# A nanobody against the quinol monooxygenase YgiN

The target is YgiN, a small quinol monooxygenase from Burkholderiales, or possibly one domain of it. The binding site combines a helical face with neighbouring loops and strands. All structures and binding outcomes described here come from computation, not from measurement.

Target sequence: MGKTTMVRYKTHPGHAARNAELIAQVFAALARDRPAGIRYLVLRAEDGLSFTHVATLEDGLPVHPLTSLPEFQAFVADIRTRCEVPPEQTGAEVLGRYPA

Starting nanobody: QVQLQESGGGLVAAGGSLRLSCAASGNTLRLLLTGWYRQAPGKERELVASILVFGFTAYADSVKGRFTISRDNAKNTVYLAMASLKPEDTAVYYCAAATKLKGPNVRLLVEDYDYWGQGTQVTVSS

The predicted pose of the binder on its target:
């Protein structure tokens, strides 16, 4: 029973590689620390510039599994300056996942 | 330098609704966390709700299910939709914003926020 959020944005052409590198550091930290209560997927579209984040978090977690990571803090610190189209978030319902 | 301006407070009957707005101006591109706090007479300032860049939210237990925090990025504005209001919700409501996350919990401490608005009064009559 978690809440799912989608975030979409488009970086300036010169910032997409840095954005992807920062995301890779976040995922390395997740693999290192293995926090419970989160499912997290980040996609880079075929245009090389558009990114989609899908995160599902359990309710009631004592520690937020992303905001507690220095790597996530570094990723978000100047994200709006990297973007031609700024991040927009929407809530979402997971209708299915395969494999589970 | 960021300035925060609250609006939307006022007098409302119990069971009613209000929507508070917090408009941010100045160098807003680095804001990561925006929150609403309230202070009733003779009480300490307490967290009501917070919203992080990327849309993660937190709520005080006393307002869960009645209040909703949201963000309009185009207007640099954060809203607090308050429904099913009770006399106990009477307080000055303050908007606050931060450029850094100083710990694992995004909703937590007054000192974690760099900028504060001047407050808007919400009064809920019985």
């Amino acid at each position: 029973m978690g809440k799912t959020t989608m975030v979409r944005y488009k970086t300036h052409p010169g910032h997409a590689a840095r954005n992807a590198e920062l995301i890779a550091q976040v995922f390395a930290a997740l693999a290192r620390d293995r926090p419970a209560g989160i499912r997290y997927l980040v996609l880079r579209a075929e245009d090389g510039l558009s990114f989609t984040h899908v995160a599902t978090l359990e309710d009631g977690l004592p520690v937020h599994p992303l905001t507690s990571l220095p790597e996530f803090q570094a990723f978000v610190a100047d994200i709006r300056t990297r973007c031609e189209v700024p991040p927009e978030q929407t809530g979402a319902e997971v209708l299915g996942r395969y494999p589970a | 330098q960021v300035q925060l301006q609250e609006s939307g407070g006022g007098l409302v009957a119990a069971g009613g609704s209000l929507r508070l707005s917090c408009a941010a101006s100045g160098n807003t591109l680095r804001l990561l966390l925006t929150g609403w706090y309230r202070q009733a007479p003779g009480k300490e300032r307490e967290l009501v709700a917070s919203i992080l860049v990327f849309g993660f939210t937190a709520y005080a237990d006393s307002v869960k299910g009645r209040f909703t925090i949201s963000r309009d990025n185009a207007k640099n504005t954060v809203y607090l939709a308050m429904a099913s209001l009770k006399p106990e919700d009477t307080a000055v409501y303050y908007c606050a914003a931060a450029t850094k996350l100083k710990g694992p919990n995004v909703r937590l401490l007054v000192e974690d926020y760099d900028y504060w608005g001047q407050g808007t009064q919400v009064t809920v009559s019985s």

Residues are numbered sequentially along each chain, without an antibody scheme. Every mutation is in the binder, and each variant is compared with the parent sequence, the best design up to that point.

At the outset, binder F54 and F56 in CDR2 lie against largely hydrophobic target surfaces. From CDR1, L29 rests on target R80 and T81, and L32 on target V76. From CDR3, L101 covers target T67 and Q73. Framework residues N73 and N76 form hydrogen bonds to the target's P87 backbone and R80, respectively.

## CDR1 and CDR3 along the helical face

With R30Y+I51Q+L101S applied, predicted binding is reduced. No reliable pose emerges. In the parent, R30 in CDR1 only grazes target A77 and D78, and I51 in CDR2 grazes target Q89, whereas L101 packs against target T67 and Q73. A small polar serine may leave that patch uncovered, although any of the three mutations could be responsible.

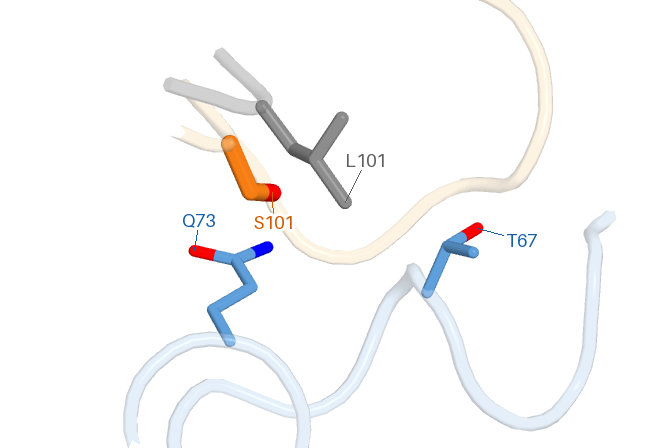
L101S near target T67 and Q73, with the variant laid onto the earlier pose (old side chain gray, new one orange, target residues blue). In every panel, a dashed line is a polar contact in that particular model; some don't hold up in repeat predictions, and the text doesn't count them.

L29D is flagged as probably neutral for predicted affinity. The aspartate keeps the leucine's contact with target T81 but loses that with R80, and forms no salt bridge to it. This position seems not to need a hydrophobic side chain. The parent sequence stays.

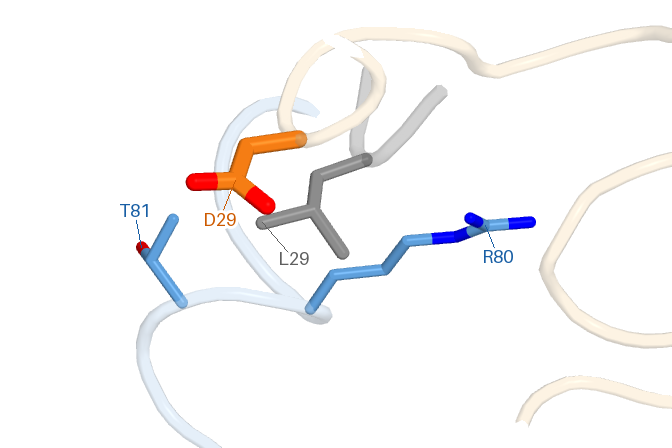
L29D beside target R80 and T81.

L29D+K102R leaves predicted binding about unchanged. D29 again rests on target T81, while neither lysine nor arginine at CDR3 position 102 makes a lasting target contact. The exchange conserves charge and appears to matter little, so the parent is retained.

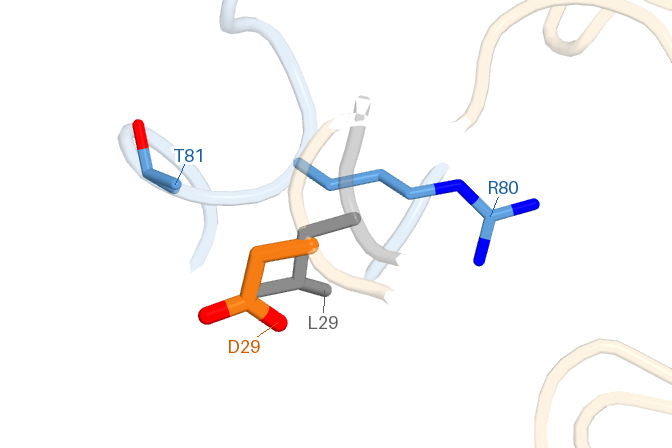
L29D in this double mutant, with target R80 and T81.

With V53I+L101F applied, binding is expected to be enhanced. In CDR2, V53 only brushes target V76, whereas the longer isoleucine packs against target R80, plausibly along its aliphatic stem. F101 keeps the leucine's contacts with target T67 and Q73 and extends to F72 and V76. The backbone of binder P104 also gains a hydrogen bond to target T67. Both mutations add nonpolar surface, their shares are not separated, and both enter the parent sequence.

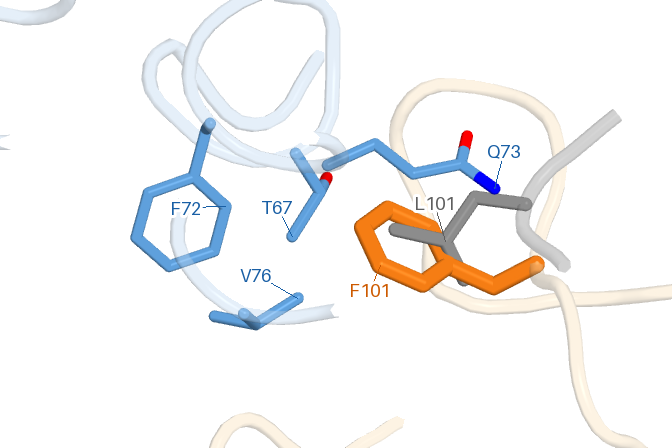
L101F against target T67, F72, Q73 and V76.

F101L+D112E registers as making little difference to predicted affinity. Leucine retreats to target T67 and Q73, and CDR3 position 112 has no steady contact with either acid. Binder F54 meanwhile trades target P87 for V76. The aromatic ring at 101 thus seems dispensable here, hinting that I53 contributes to the preceding gain. The parent keeps F101.

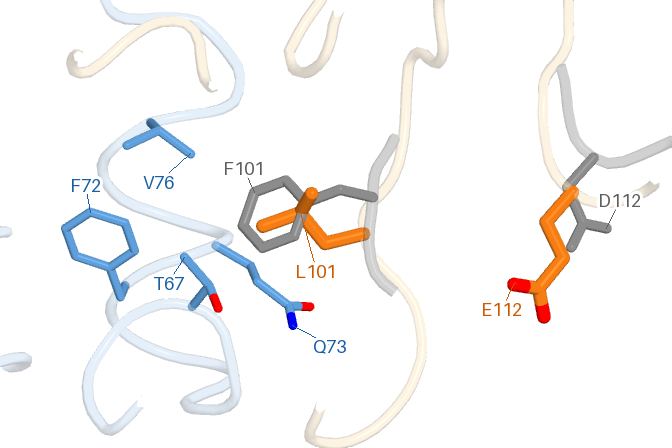
F101L+D112E, with target T67, F72, Q73 and V76.

L32Q leaves modelled binding much as it was. Glutamine packs on target V76 and A77 as leucine does and adds a hydrogen bond to the A77 backbone, while the backbone of binder G55 gains one to target Q89. Such bonds may only repay the cost of taking polar groups out of water. The mutation is not kept.

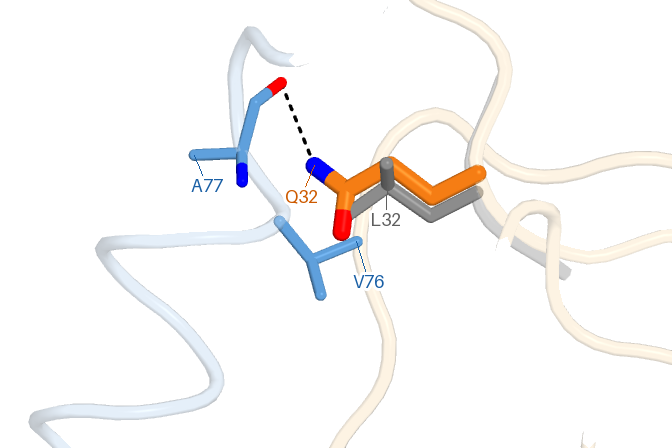
L32Q beside target V76 and A77.

## The CDR2 tip and its pocket

With F54Y+P104L applied, predicted binding is sharply reduced. The complex has no dependable pose. In the parent, F54 occupies a pocket formed by target V7, Y9, H53, F75, I79 and P87, where a tyrosine hydroxyl may be hard to bury. P104 packs on target V63, and its backbone hydrogen-bonds to target H64 and T67. Leucine could loosen that proline-constrained stretch, so either mutation may be at fault.

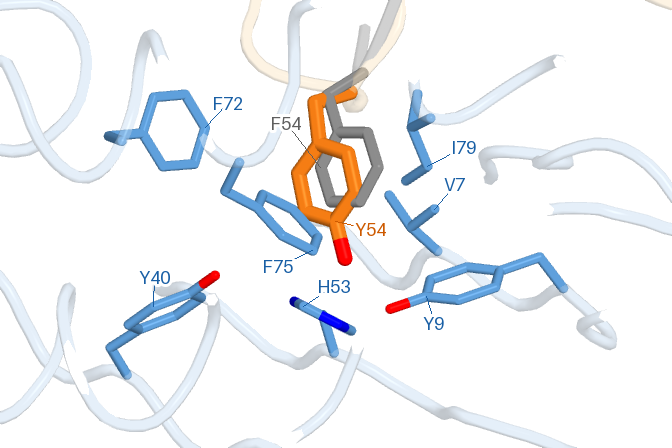
F54Y among target V7, Y9, Y40, H53, F72, F75 and I79.

F56I is flagged for a possible gain in predicted affinity. Isoleucine retains the phenylalanine's contacts with target H64, T67 and F72 but gives up L66, and binder L29 loses its contact with target R80. The contacts alone do not explain the gain, though a compact branched side chain may fit this surface more easily. I56 joins the parent sequence.

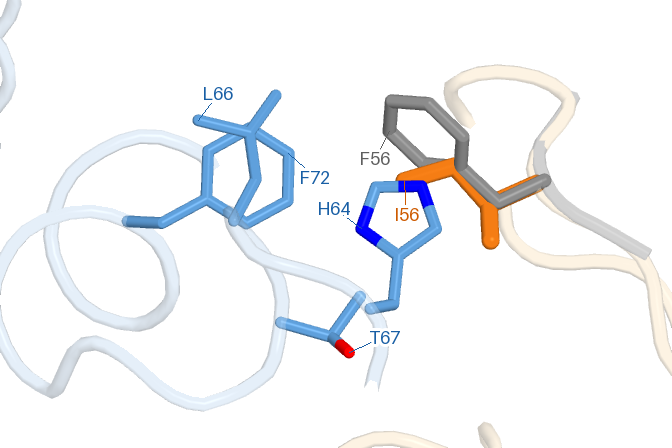
F56I with target H64, L66, T67 and F72.

L29I+L32W+F54Y greatly weakens predicted binding. No pose is placed with confidence. The parent has L29 on target T81, L32 on target V76 and A77, and F54 in the pocket, where it also meets target F72. Tyrosine at 54 is shared with the earlier steep loss, which makes it a suspect, but tryptophan at 32 could also crowd the helix.

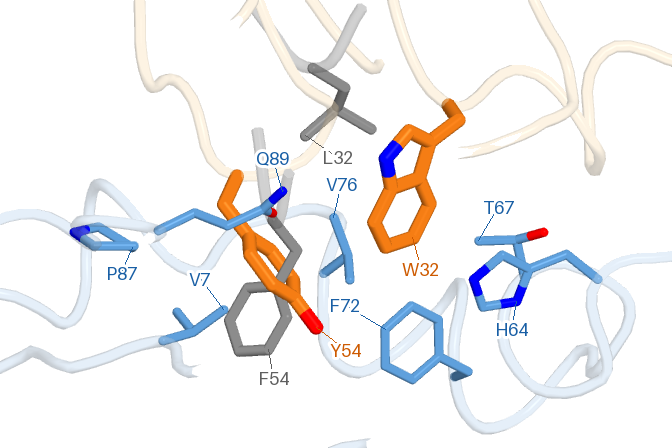
F54Y+L32W, with target V7, H64, T67, F72, V76, P87 and Q89.

With F54W+I56E applied, binding is expected to fall steeply. The pose is again uncertain. Tryptophan may be too large for the pocket that holds F54, and glutamate brings a charge to where I56 packs against target H64, T67 and F72. The two effects cannot be told apart.

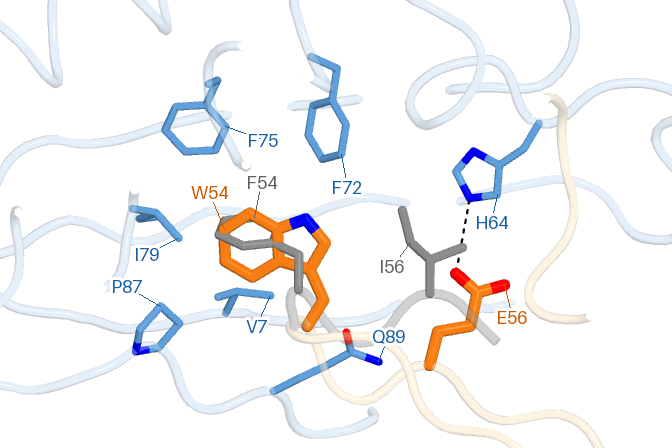
F54W+I56E, with target V7, H64, F72, F75, I79, P87 and Q89.

## The helical face and the rim of the pocket

L32I registers as a possible gain in predicted affinity. Both isomers pack on target V76 and A77, so the contacts offer no explanation. Branching nearer the backbone may seat the side chain better or steady CDR1. I32 is carried forward.

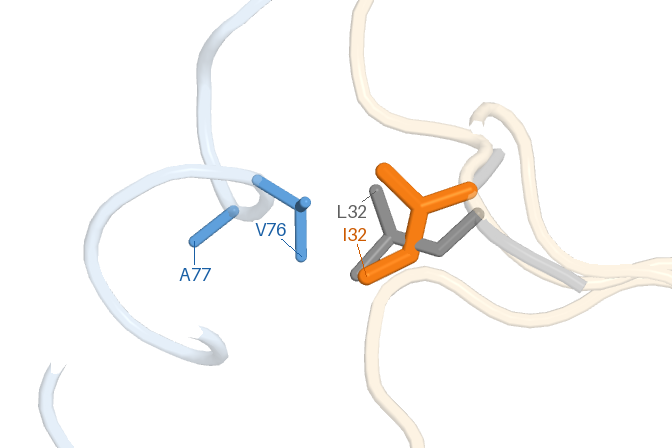
L32I against target V76 and A77.

L31G+F101P weakens modelled binding severely. No trustworthy pose remains. L31 in CDR1 only skims target R80, but F101 covers target T67, F72, Q73 and V76, a span that proline is unlikely to match. Glycine and proline also change backbone flexibility, so either loop could be distorted.

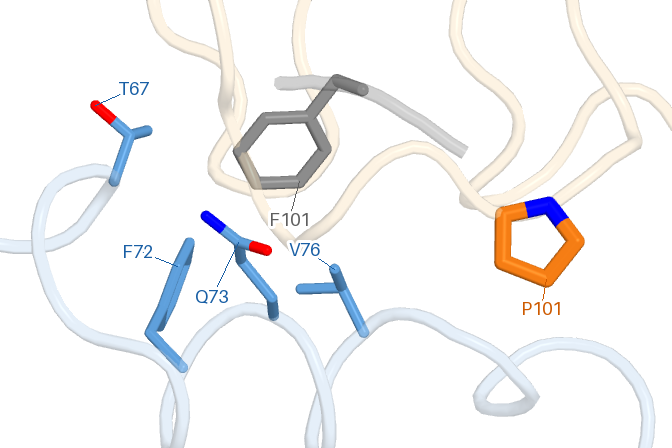
F101P, laid onto the earlier pose, with target T67, F72, Q73 and V76.

With L29D+F54V+D112Q applied, predicted binding is enhanced. Valine gives up the phenylalanine's contacts with target V7, Y9, H53 and F75, keeping I79 and P87 and adding V76. Position 29 only grazes target R80 and T81 before and after, and 112 still has no steady contact.

The rest of the interface adjusts. The backbone of binder G103 gains a hydrogen bond to target Q73, and binder R107 packs on target T67. Binder T28 loses its backbone hydrogen bond to target R80, while F101 and P104 leave target T67 and V63, respectively. Filling the pocket appears unnecessary, although no single mutation can be credited. All three enter the parent sequence.

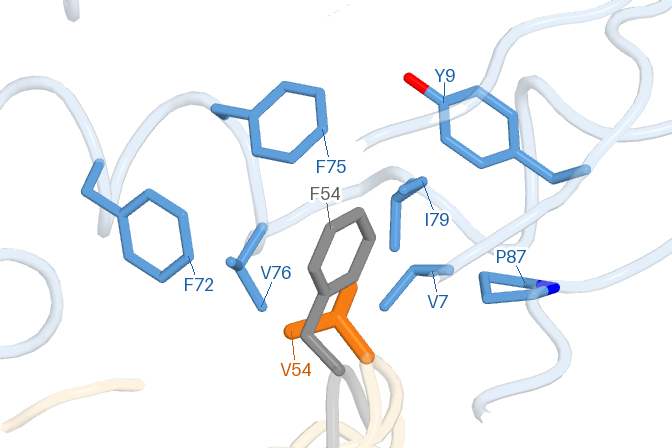
F54V with target V7, Y9, F72, F75, V76, I79 and P87.

I53V+I56N+F101L is flagged for a large loss of predicted affinity. The variant has no well-defined pose. It shrinks the side chains packed on target R80 (I53) and on target Q73 and V76 (F101), and puts a polar amide where I56 meets target H64, T67 and F72. Since leucine at 101 is tolerated earlier, suspicion falls more on the CDR2 changes.

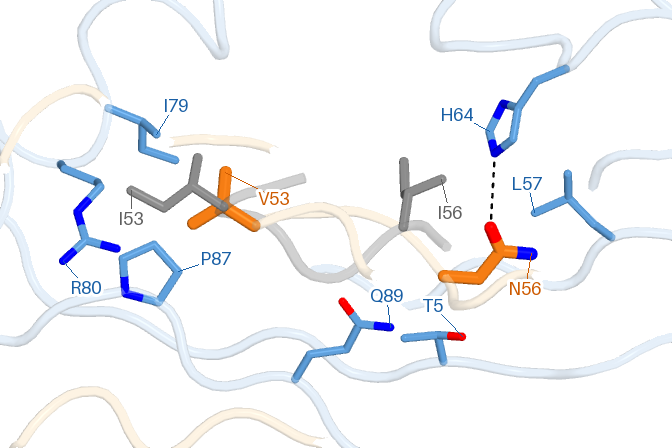
I56N+I53V, with target T5, L57, H64, I79, R80, P87 and Q89.

D29R+L52M+R107L leaves predicted binding essentially unchanged. Position 29 only brushes target R80 and T81 with either charge. In CDR2, methionine at 52 packs on target V76 where leucine met T67, and in CDR3, leucine at 107 rests on target T67 as arginine did. These positions seem permissive, and the parent stands.

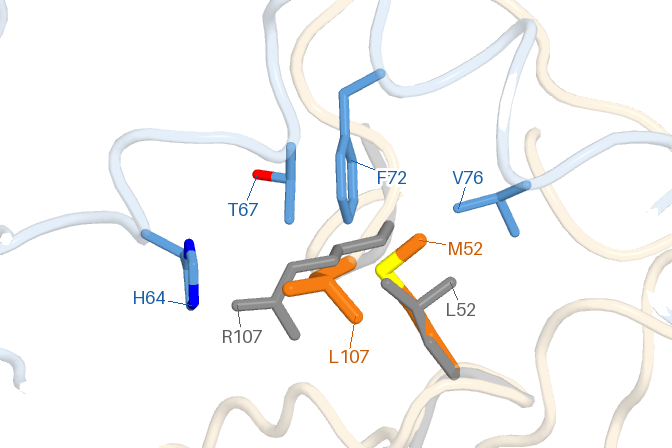
L52M+R107L, with target H64, T67, F72 and V76.

## The body of CDR3

With K102Y+V106L+V110P applied, binding is expected to strengthen. Positions 102 and 110 make no steady target contact before or after, and L106 gains only a light touch on target T67. Binder F101 regains target T67, and P104 regains both its packing on target V63 and its backbone hydrogen bond to T67. Binder V54 loses target V76 and I79, and G103 loses its bond to target Q73. The mutations may act through loop shape, and together they pass into the parent sequence.

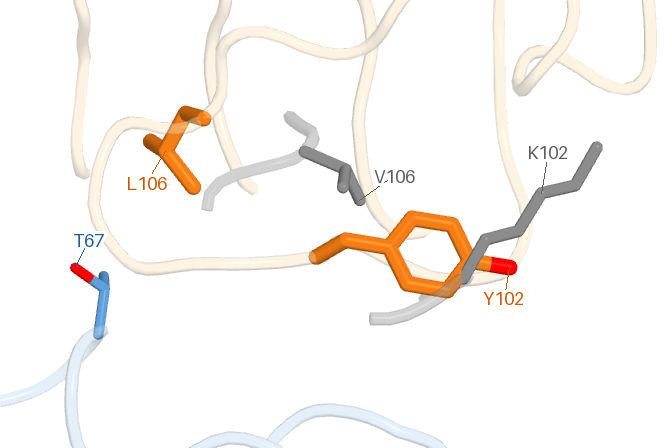
V106L+K102Y near target T67, with the old binder laid onto the new pose.

G103S+L108Q registers as a possible gain in predicted affinity. G103 only skims target T67 and Q73, and neither S103 nor either residue at 108 holds a target contact. Binder V54 regains target V76 as F101 loses it. The contacts do not account for the gain, though replacing glycine may restrain the loop. Both mutations are kept.

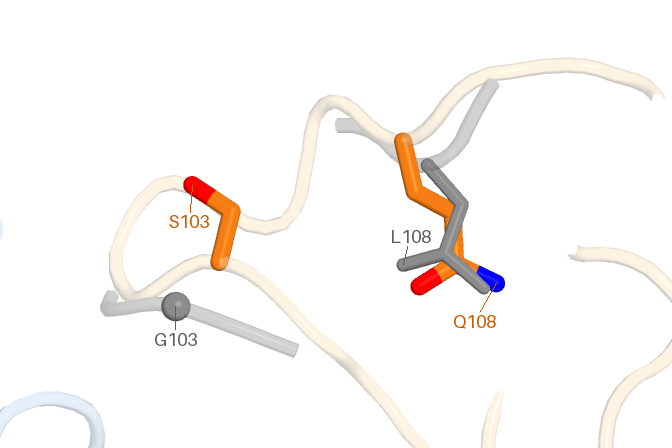
G103S+L108Q, with no target residue close enough to be drawn.

## The assembled interface

The G103S+L108Q variant is the best design overall, with a confidently modelled interface and predicted binding far stronger than at the start.

Final nanobody: QVQLQESGGGLVAAGGSLRLSCAASGNTDRLILTGWYRQAPGKERELVASILIVGITAYADSVKGRFTISRDNAKNTVYLAMASLKPEDTAVYYCAAATKFYSPNLRQLPEQYDYWGQGTQVTVSS

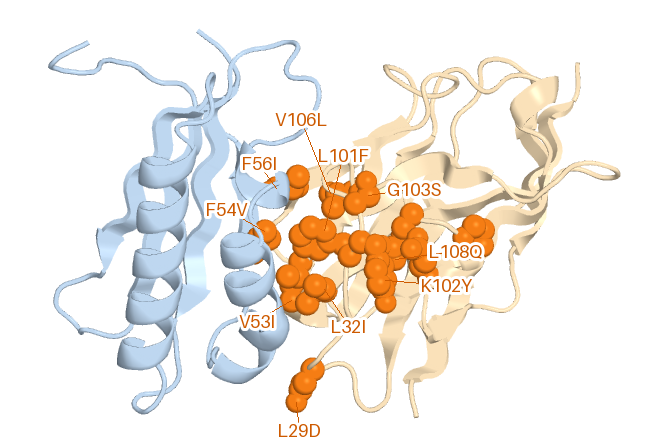
The whole final complex, with the target pale blue, the binder pale orange and side chains that differ from the start as orange spheres.

The predictions favor compact, branched hydrophobic side chains along the target's helical face: binder I32 on V76 and A77, I53 on I79 and R80, V54 on V76, and I56 on H64, T67 and F72. Only the isoleucines at 32 and 56 show their benefit as single mutations.

In CDR3, the predictions favor a sizeable nonpolar residue at 101 over target T67 and Q73, with binder K100 also packing on Q73. Binder P104 rests on target V63 and S68, and the backbones of F101 and P104 hydrogen-bond to target Q73 and T67, respectively. Framework N73 and N76 add hydrogen bonds to target R80, with N73 also bonding to the P87 backbone. Binder position 29, beside target T81, tolerates leucine or either charge.

The predictions disfavor tyrosine or tryptophan at 54, glutamate or asparagine at 56, serine or proline at 101, tryptophan at 32 and leucine at 104. Each appears only alongside other mutations, so these are cautions rather than isolated effects.